# Antibody Fv binding to a DUF3343 domain

A phenylalanine on a helix of the target, a DUF3343 domain-containing protein from an Oscillospiraceae bacterium, meets both chains of the starting antibody. All structures and binding changes here come from a computer model's assessment of predicted interfaces, not from measurement.

Target: MQRYCFTFRSITSAMQAQTLLKQAGIPAALMRTPSELRTHGCGYCLSVGEKSYFASESILMQGEKRYQKSYQRTEHGSWQEVEA

Starting Fv: VH: DVQLQESGPSLVKPSQTLSLTCSVTGDSVKYHIWSWIRKFPGNRLEYMGYVAPGDSTGYNPSLKSRISITRDTSKNQYYLDLNSVTTEDTATYYCANLNRFYWGQGTLVTVSA VL: DIVLTQSPATLSVTPGNSVSLSCRASQSVVYLLHWYQQKSHESPRLLIKYATKLESGIPSRFSGSGSGTDFTLSINSVETEDFGMYFCQQIKDDLVTFGGGTKLEIK

That phenylalanine is F54; the site also takes in nearby helix, strand and loop residues. Numbering is sequential along each chain. Each mutant is compared with the parent, the best design so far.

Mutant 1 combines heavy S56Y and N99W. S56 grazes target Y4 and Q72, while N99, in CDR-H3, hydrogen-bonds to target E57 and the F54 backbone. The pair is predicted to be very damaging. No reliable pose emerges; either ring may be too bulky.

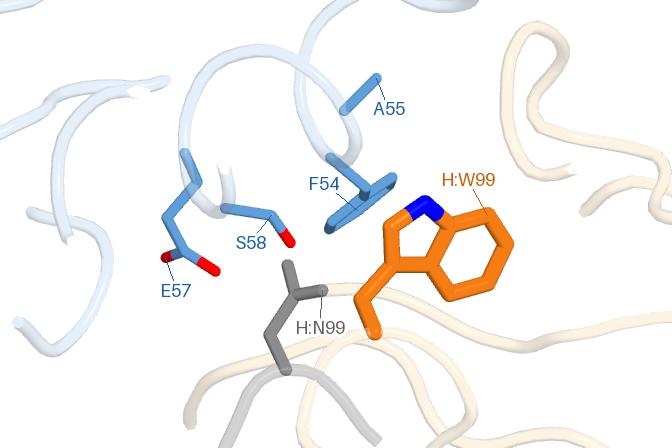
Heavy N99W beside target F54, E57 and S58, with the old side chain gray, the new one orange and the target blue. In every panel, a dashed line is a polar contact in that particular model; the text follows the consensus of the predictions, so the two can differ.

Mutant 2 carries light V30M and V96S, replacing valines that rest on target A24 and F54, respectively. It underperforms badly in silico. The model cannot place it confidently, though serine would plausibly cover an aromatic ring poorly.

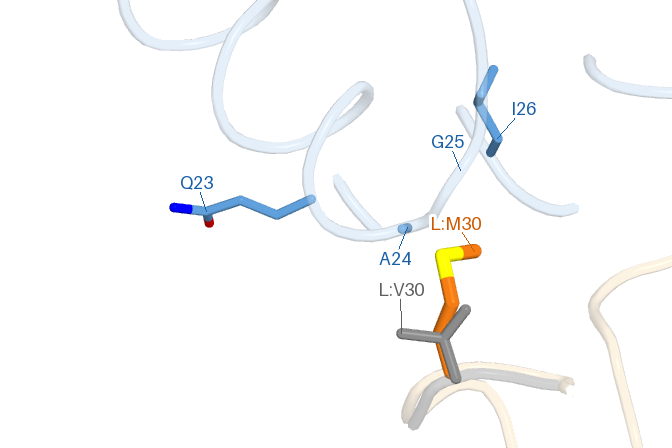
Light V30M, laid onto the parent's pose, near target Q23, A24, G25 and I26.

Mutant 3 pairs heavy N99M with light V96W; both old residues touch target F54. It is predicted to bind far worse. The pose is uncertain, but methionine lacks the amide's hydrogen bonding and tryptophan may crowd F54.

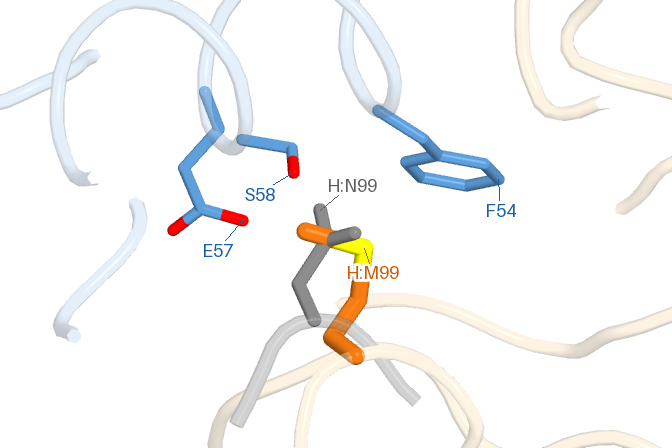
Heavy N99M beside target F54, E57 and S58.

Mutant 4 introduces light D94L and V96L in CDR-L3. D94 lies against target K51 with a backbone-to-backbone hydrogen bond, and V96 touches F54. The combination is predicted to be strongly advantageous and becomes the parent. L94 keeps the backbone bond, and both leucines reach F54, probably burying it better, though their contributions are not separated. Heavy Y50 and S56 gain hydrogen bonds to target E50 and Q72, respectively.

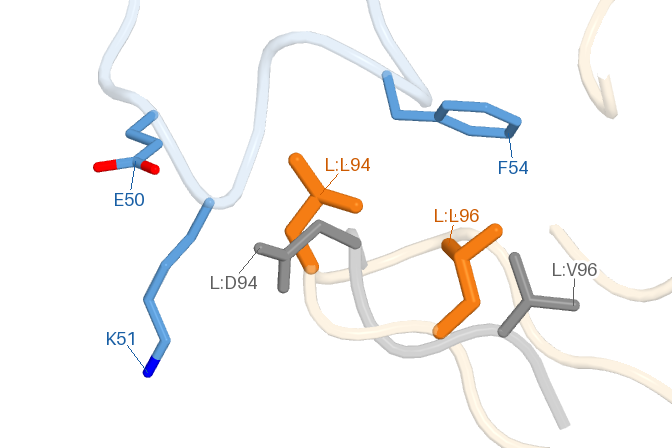
Light D94L and V96L with target E50, K51 and F54.

Mutant 5 has heavy Y31L and light V30I. Y31, in CDR-H1, spreads over target E81, V82 and A84, and V30 meets A24. Predicted binding is much worse. I30 still touches A24, but L31 misses A84, suggesting that tyrosine's reach matters, although either change could be responsible.

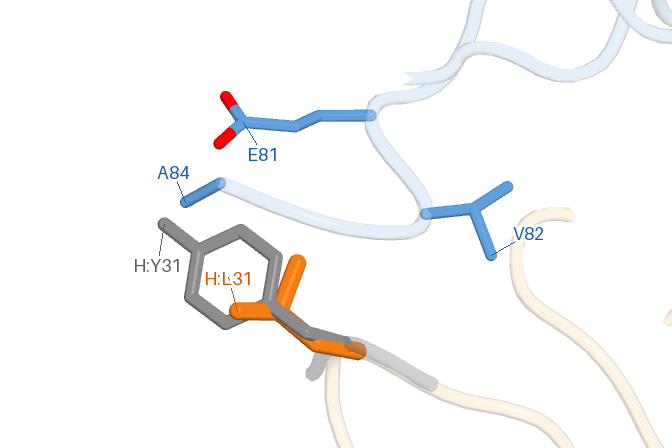
Heavy Y31L with target E81, V82 and A84.

Mutant 6 joins heavy G54N to light Y50P. The glycine skims target Q72 and Q80; the CDR-L2 tyrosine hydrogen-bonds to S58 and lies against S58 and Q62. This mutant underperforms in silico. N54 reaches target T74, while P50 makes only a backbone hydrogen bond to Q62. Losing the ring and hydroxyl is a plausible cost.

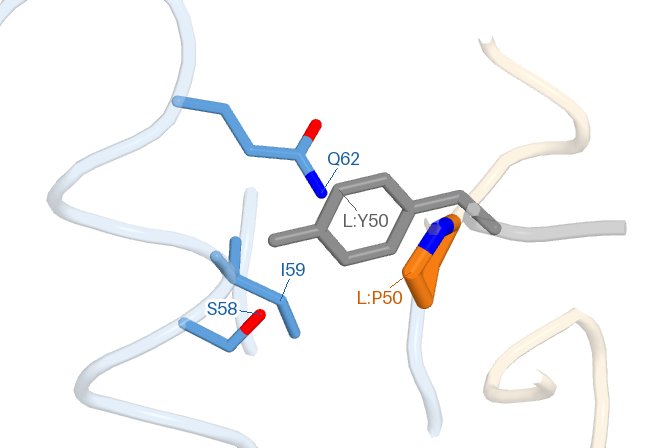
Light Y50P with target S58, I59 and Q62.

Mutant 7 makes light L32W and Y50T, where L32 contacts target I59 and Y50 covers S58 and Q62. The changes are predicted to be severely damaging. No dependable pose results; tryptophan may be too large here, or threonine too short.

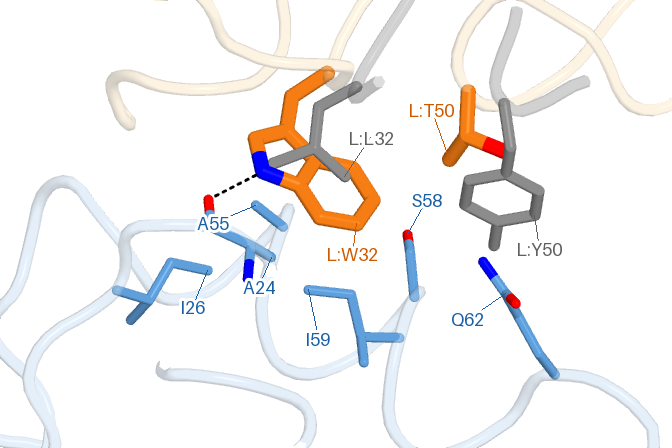
Light L32W and Y50T near target A24, S58, I59 and Q62.

Mutant 8 combines heavy Y50N, removing a hydrogen-bond partner of target E50, with light L96I at F54. It is predicted to bind worse. N50 makes no lasting contact, probably for lack of length. I96 still meets F54, but heavy L98 and light L94 lose it, so altered packing may contribute too.

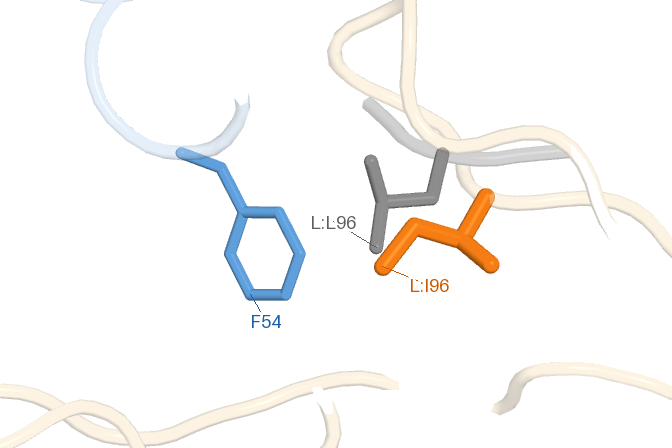
Light L96I beside target F54.

Mutant 9 is heavy G54K alone, at the CDR-H2 glycine just short of target Q72 and Q80. It underperforms the parent in silico. Lysine gains contact with Q80, so the contacts do not explain the decline; the loop may need glycine's flexibility.

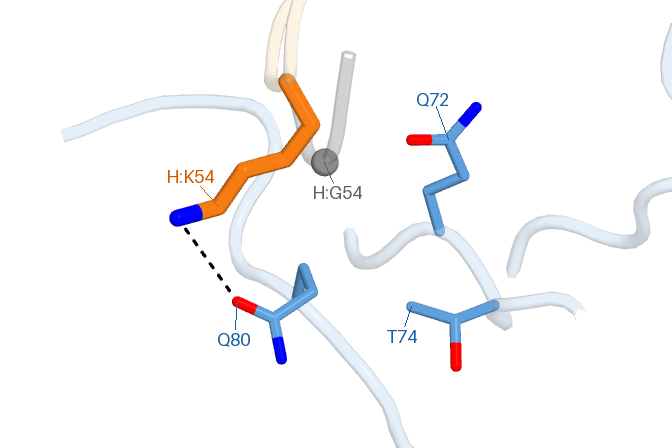
Heavy G54K near target Q72, T74 and Q80.

Mutant 10 is heavy H32N. The histidine rests on and hydrogen-bonds to target E83, and its backbone bonds to that of V82. The change is predicted to be highly damaging. Asparagine keeps only the backbone bond, suggesting that the ring's hold on E83 matters.

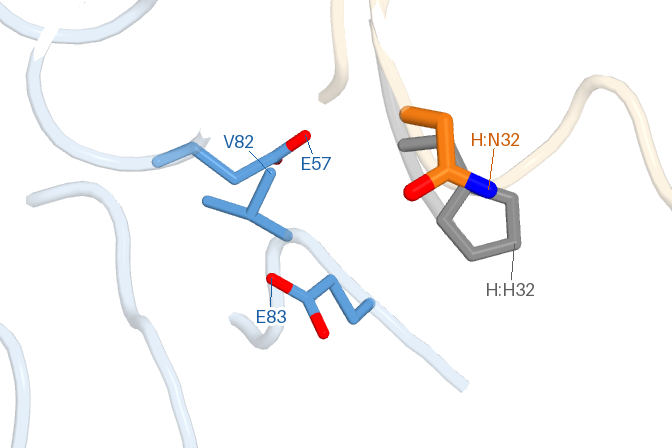
Heavy H32N with target E57, V82 and E83.

Mutant 11, light L96G, removes a side chain lying against target F54. It is predicted to bind much worse. Glycine loses that contact, and hydrogen bonds from other residues to target E50, K51 and Q72 disappear. The leucine probably both covers F54 and steadies the surrounding interface.

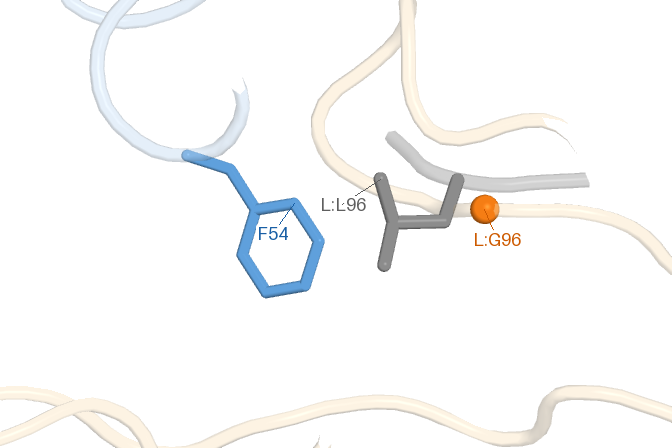
Light L96G beside target F54.

Mutant 12, heavy R100E, reverses the charge of a CDR-H3 residue that forms a salt bridge with target E83. In silico it underperforms by a wide margin. Glutamate sits close to E83, presumably turning attraction into repulsion.

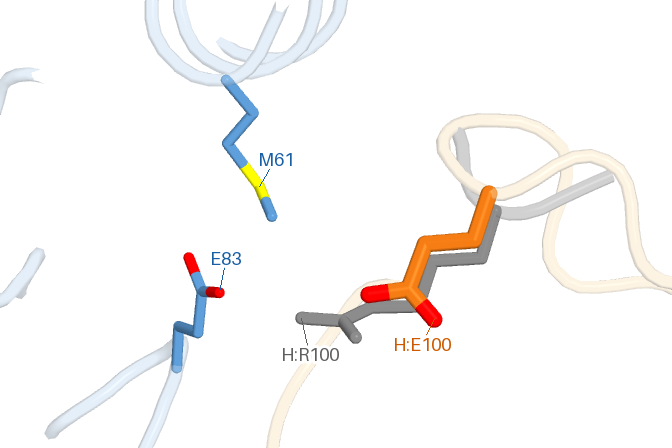
Heavy R100E with target M61 and E83.

Mutant 13 is heavy A52T, at a CDR-H2 alanine that only brushes target Y4. It outperforms the parent in silico and replaces it. Threonine hydrogen-bonds to target Q72, as does the heavy G54 backbone, and heavy N99 gains a bond to S58. A small hydroxyl-bearing residue seems to suit the glutamine's amide.

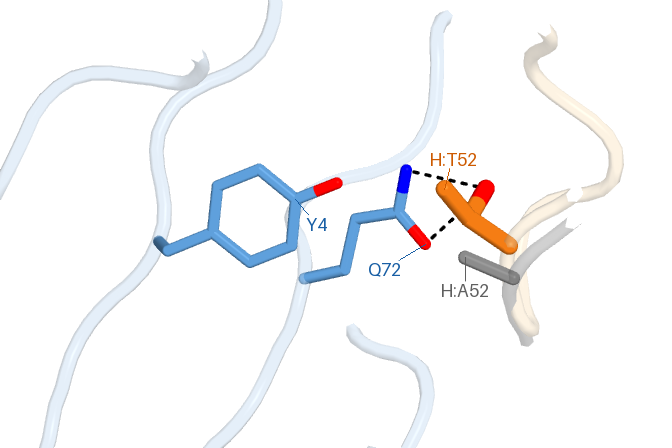
Heavy A52T with target Y4 and Q72.

Mutant 14 brings heavy G54Y together with light L32Y. The G54 backbone bonds to target Q72, and L32 sits on A55 and I59. It is predicted to bind far worse. The antibody docks differently, with Y54 on target G25, I26, S52 and A55, and Y32 on R66. The original arrangement may lack room for one or both rings.

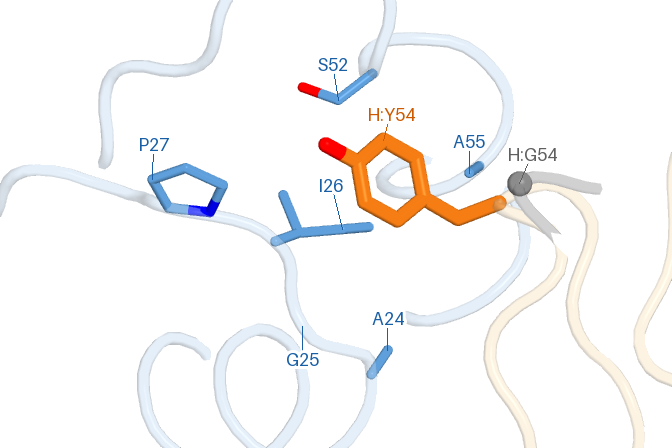
Heavy G54Y, with the parent laid onto the new pose, near target G25, I26, S52 and A55.

Mutant 15 is light V30T, at the CDR-L1 valine touching target A24. The change is predicted to be very damaging. The pose shifts and T30 has no consistent contact. Threonine resembles valine in shape, so its polarity may be at fault, though so small a contact hardly explains the size of the effect.

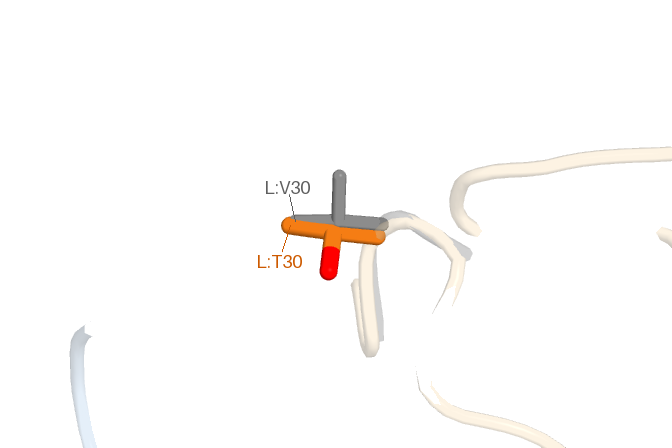
Light V30T, with the parent laid onto the new pose and no target residue close enough to draw.

Mutant 16 combines heavy N99Q and light D93E. N99 hydrogen-bonds to target E57, S58 and the F54 backbone; D93 is at the fringe of K51. The pair is predicted to be advantageous, making this the parent. Q99 keeps those bonds and E93 stays peripheral. Heavy Y31 gains contact with target V82, E83 and A84, while light Y50 loses a bond to S58. The longer amide may seat the antibody better, but neither change is tested alone.

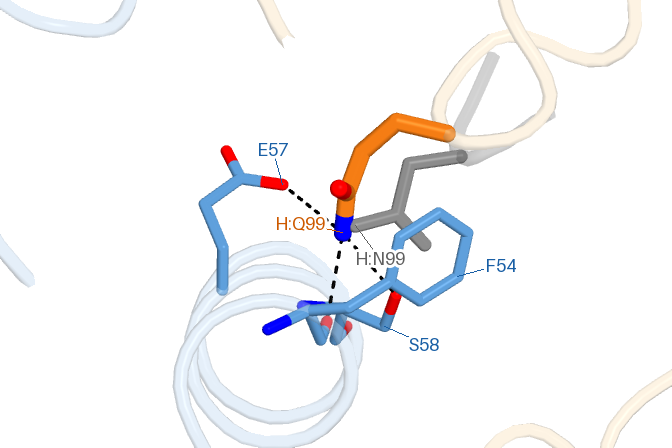
Heavy N99Q with target F54, E57 and S58.

Mutant 17, heavy I33A, shortens a CDR-H1 residue resting on target Y53. It is predicted to bind worse. Alanine no longer reaches, and hydrogen bonds from heavy H32 to target E83 and heavy G54 to target Q72 are lost. Isoleucine's nonpolar bulk probably helps position both loops.

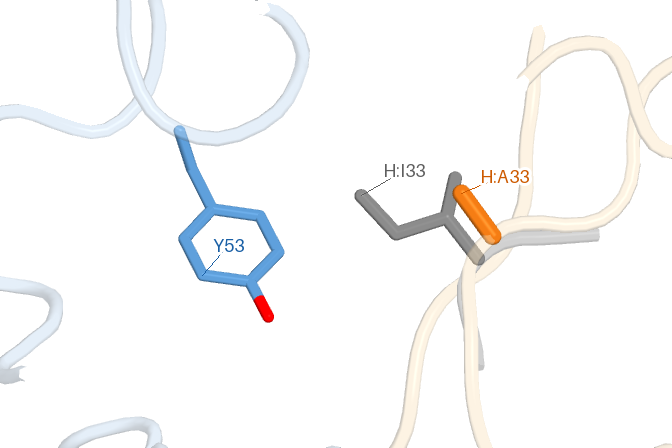
Heavy I33A beside target Y53.

Mutant 16 is the best design overall, carrying heavy A52T and N99Q and light D93E, D94L and V96L. It is predicted to bind far better than the starting Fv, with a confidently modelled interface.

Final Fv: VH: DVQLQESGPSLVKPSQTLSLTCSVTGDSVKYHIWSWIRKFPGNRLEYMGYVTPGDSTGYNPSLKSRISITRDTSKNQYYLDLNSVTTEDTATYYCANLQRFYWGQGTLVTVSA VL: DIVLTQSPATLSVTPGNSVSLSCRASQSVVYLLHWYQQKSHESPRLLIKYATKLESGIPSRFSGSGSGTDFTLSINSVETEDFGMYFCQQIKELLLTFGGGTKLEIK

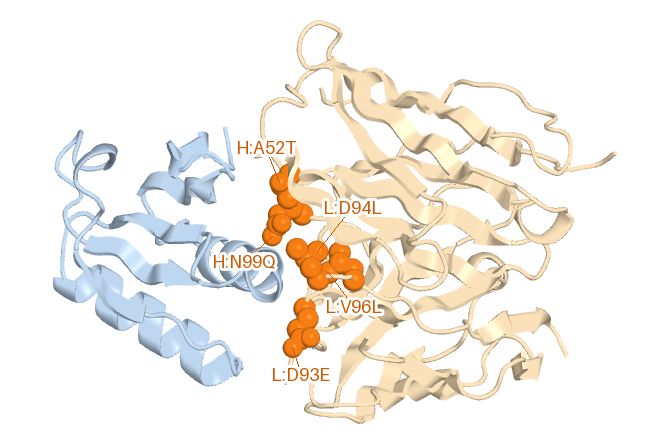
The final complex, target pale blue and binder pale orange, with side chains that differ from the start as orange spheres.

The predictions favor nonpolar cover for target F54, with leucines at light 94 and 96 alongside light I91 and heavy L98. Heavy I33 suits target Y53, and light V30 suits A24. Polar partners complete the site: an amide at heavy 99 for target E57, S58 and the F54 backbone, threonine at heavy 52 for Q72, and heavy H32 and positively charged R100 for E83. Tyrosines at heavy 31, heavy 50 and light 50 also appear worth keeping, though they are only replaced in paired changes.

The predictions disfavor negative charge near target E83, stripping side chains from around Y53 and F54, threonine at light 30, and replacing heavy G54. Every mutant that adds a large aromatic ring also fares worse in silico, although each carries a second change.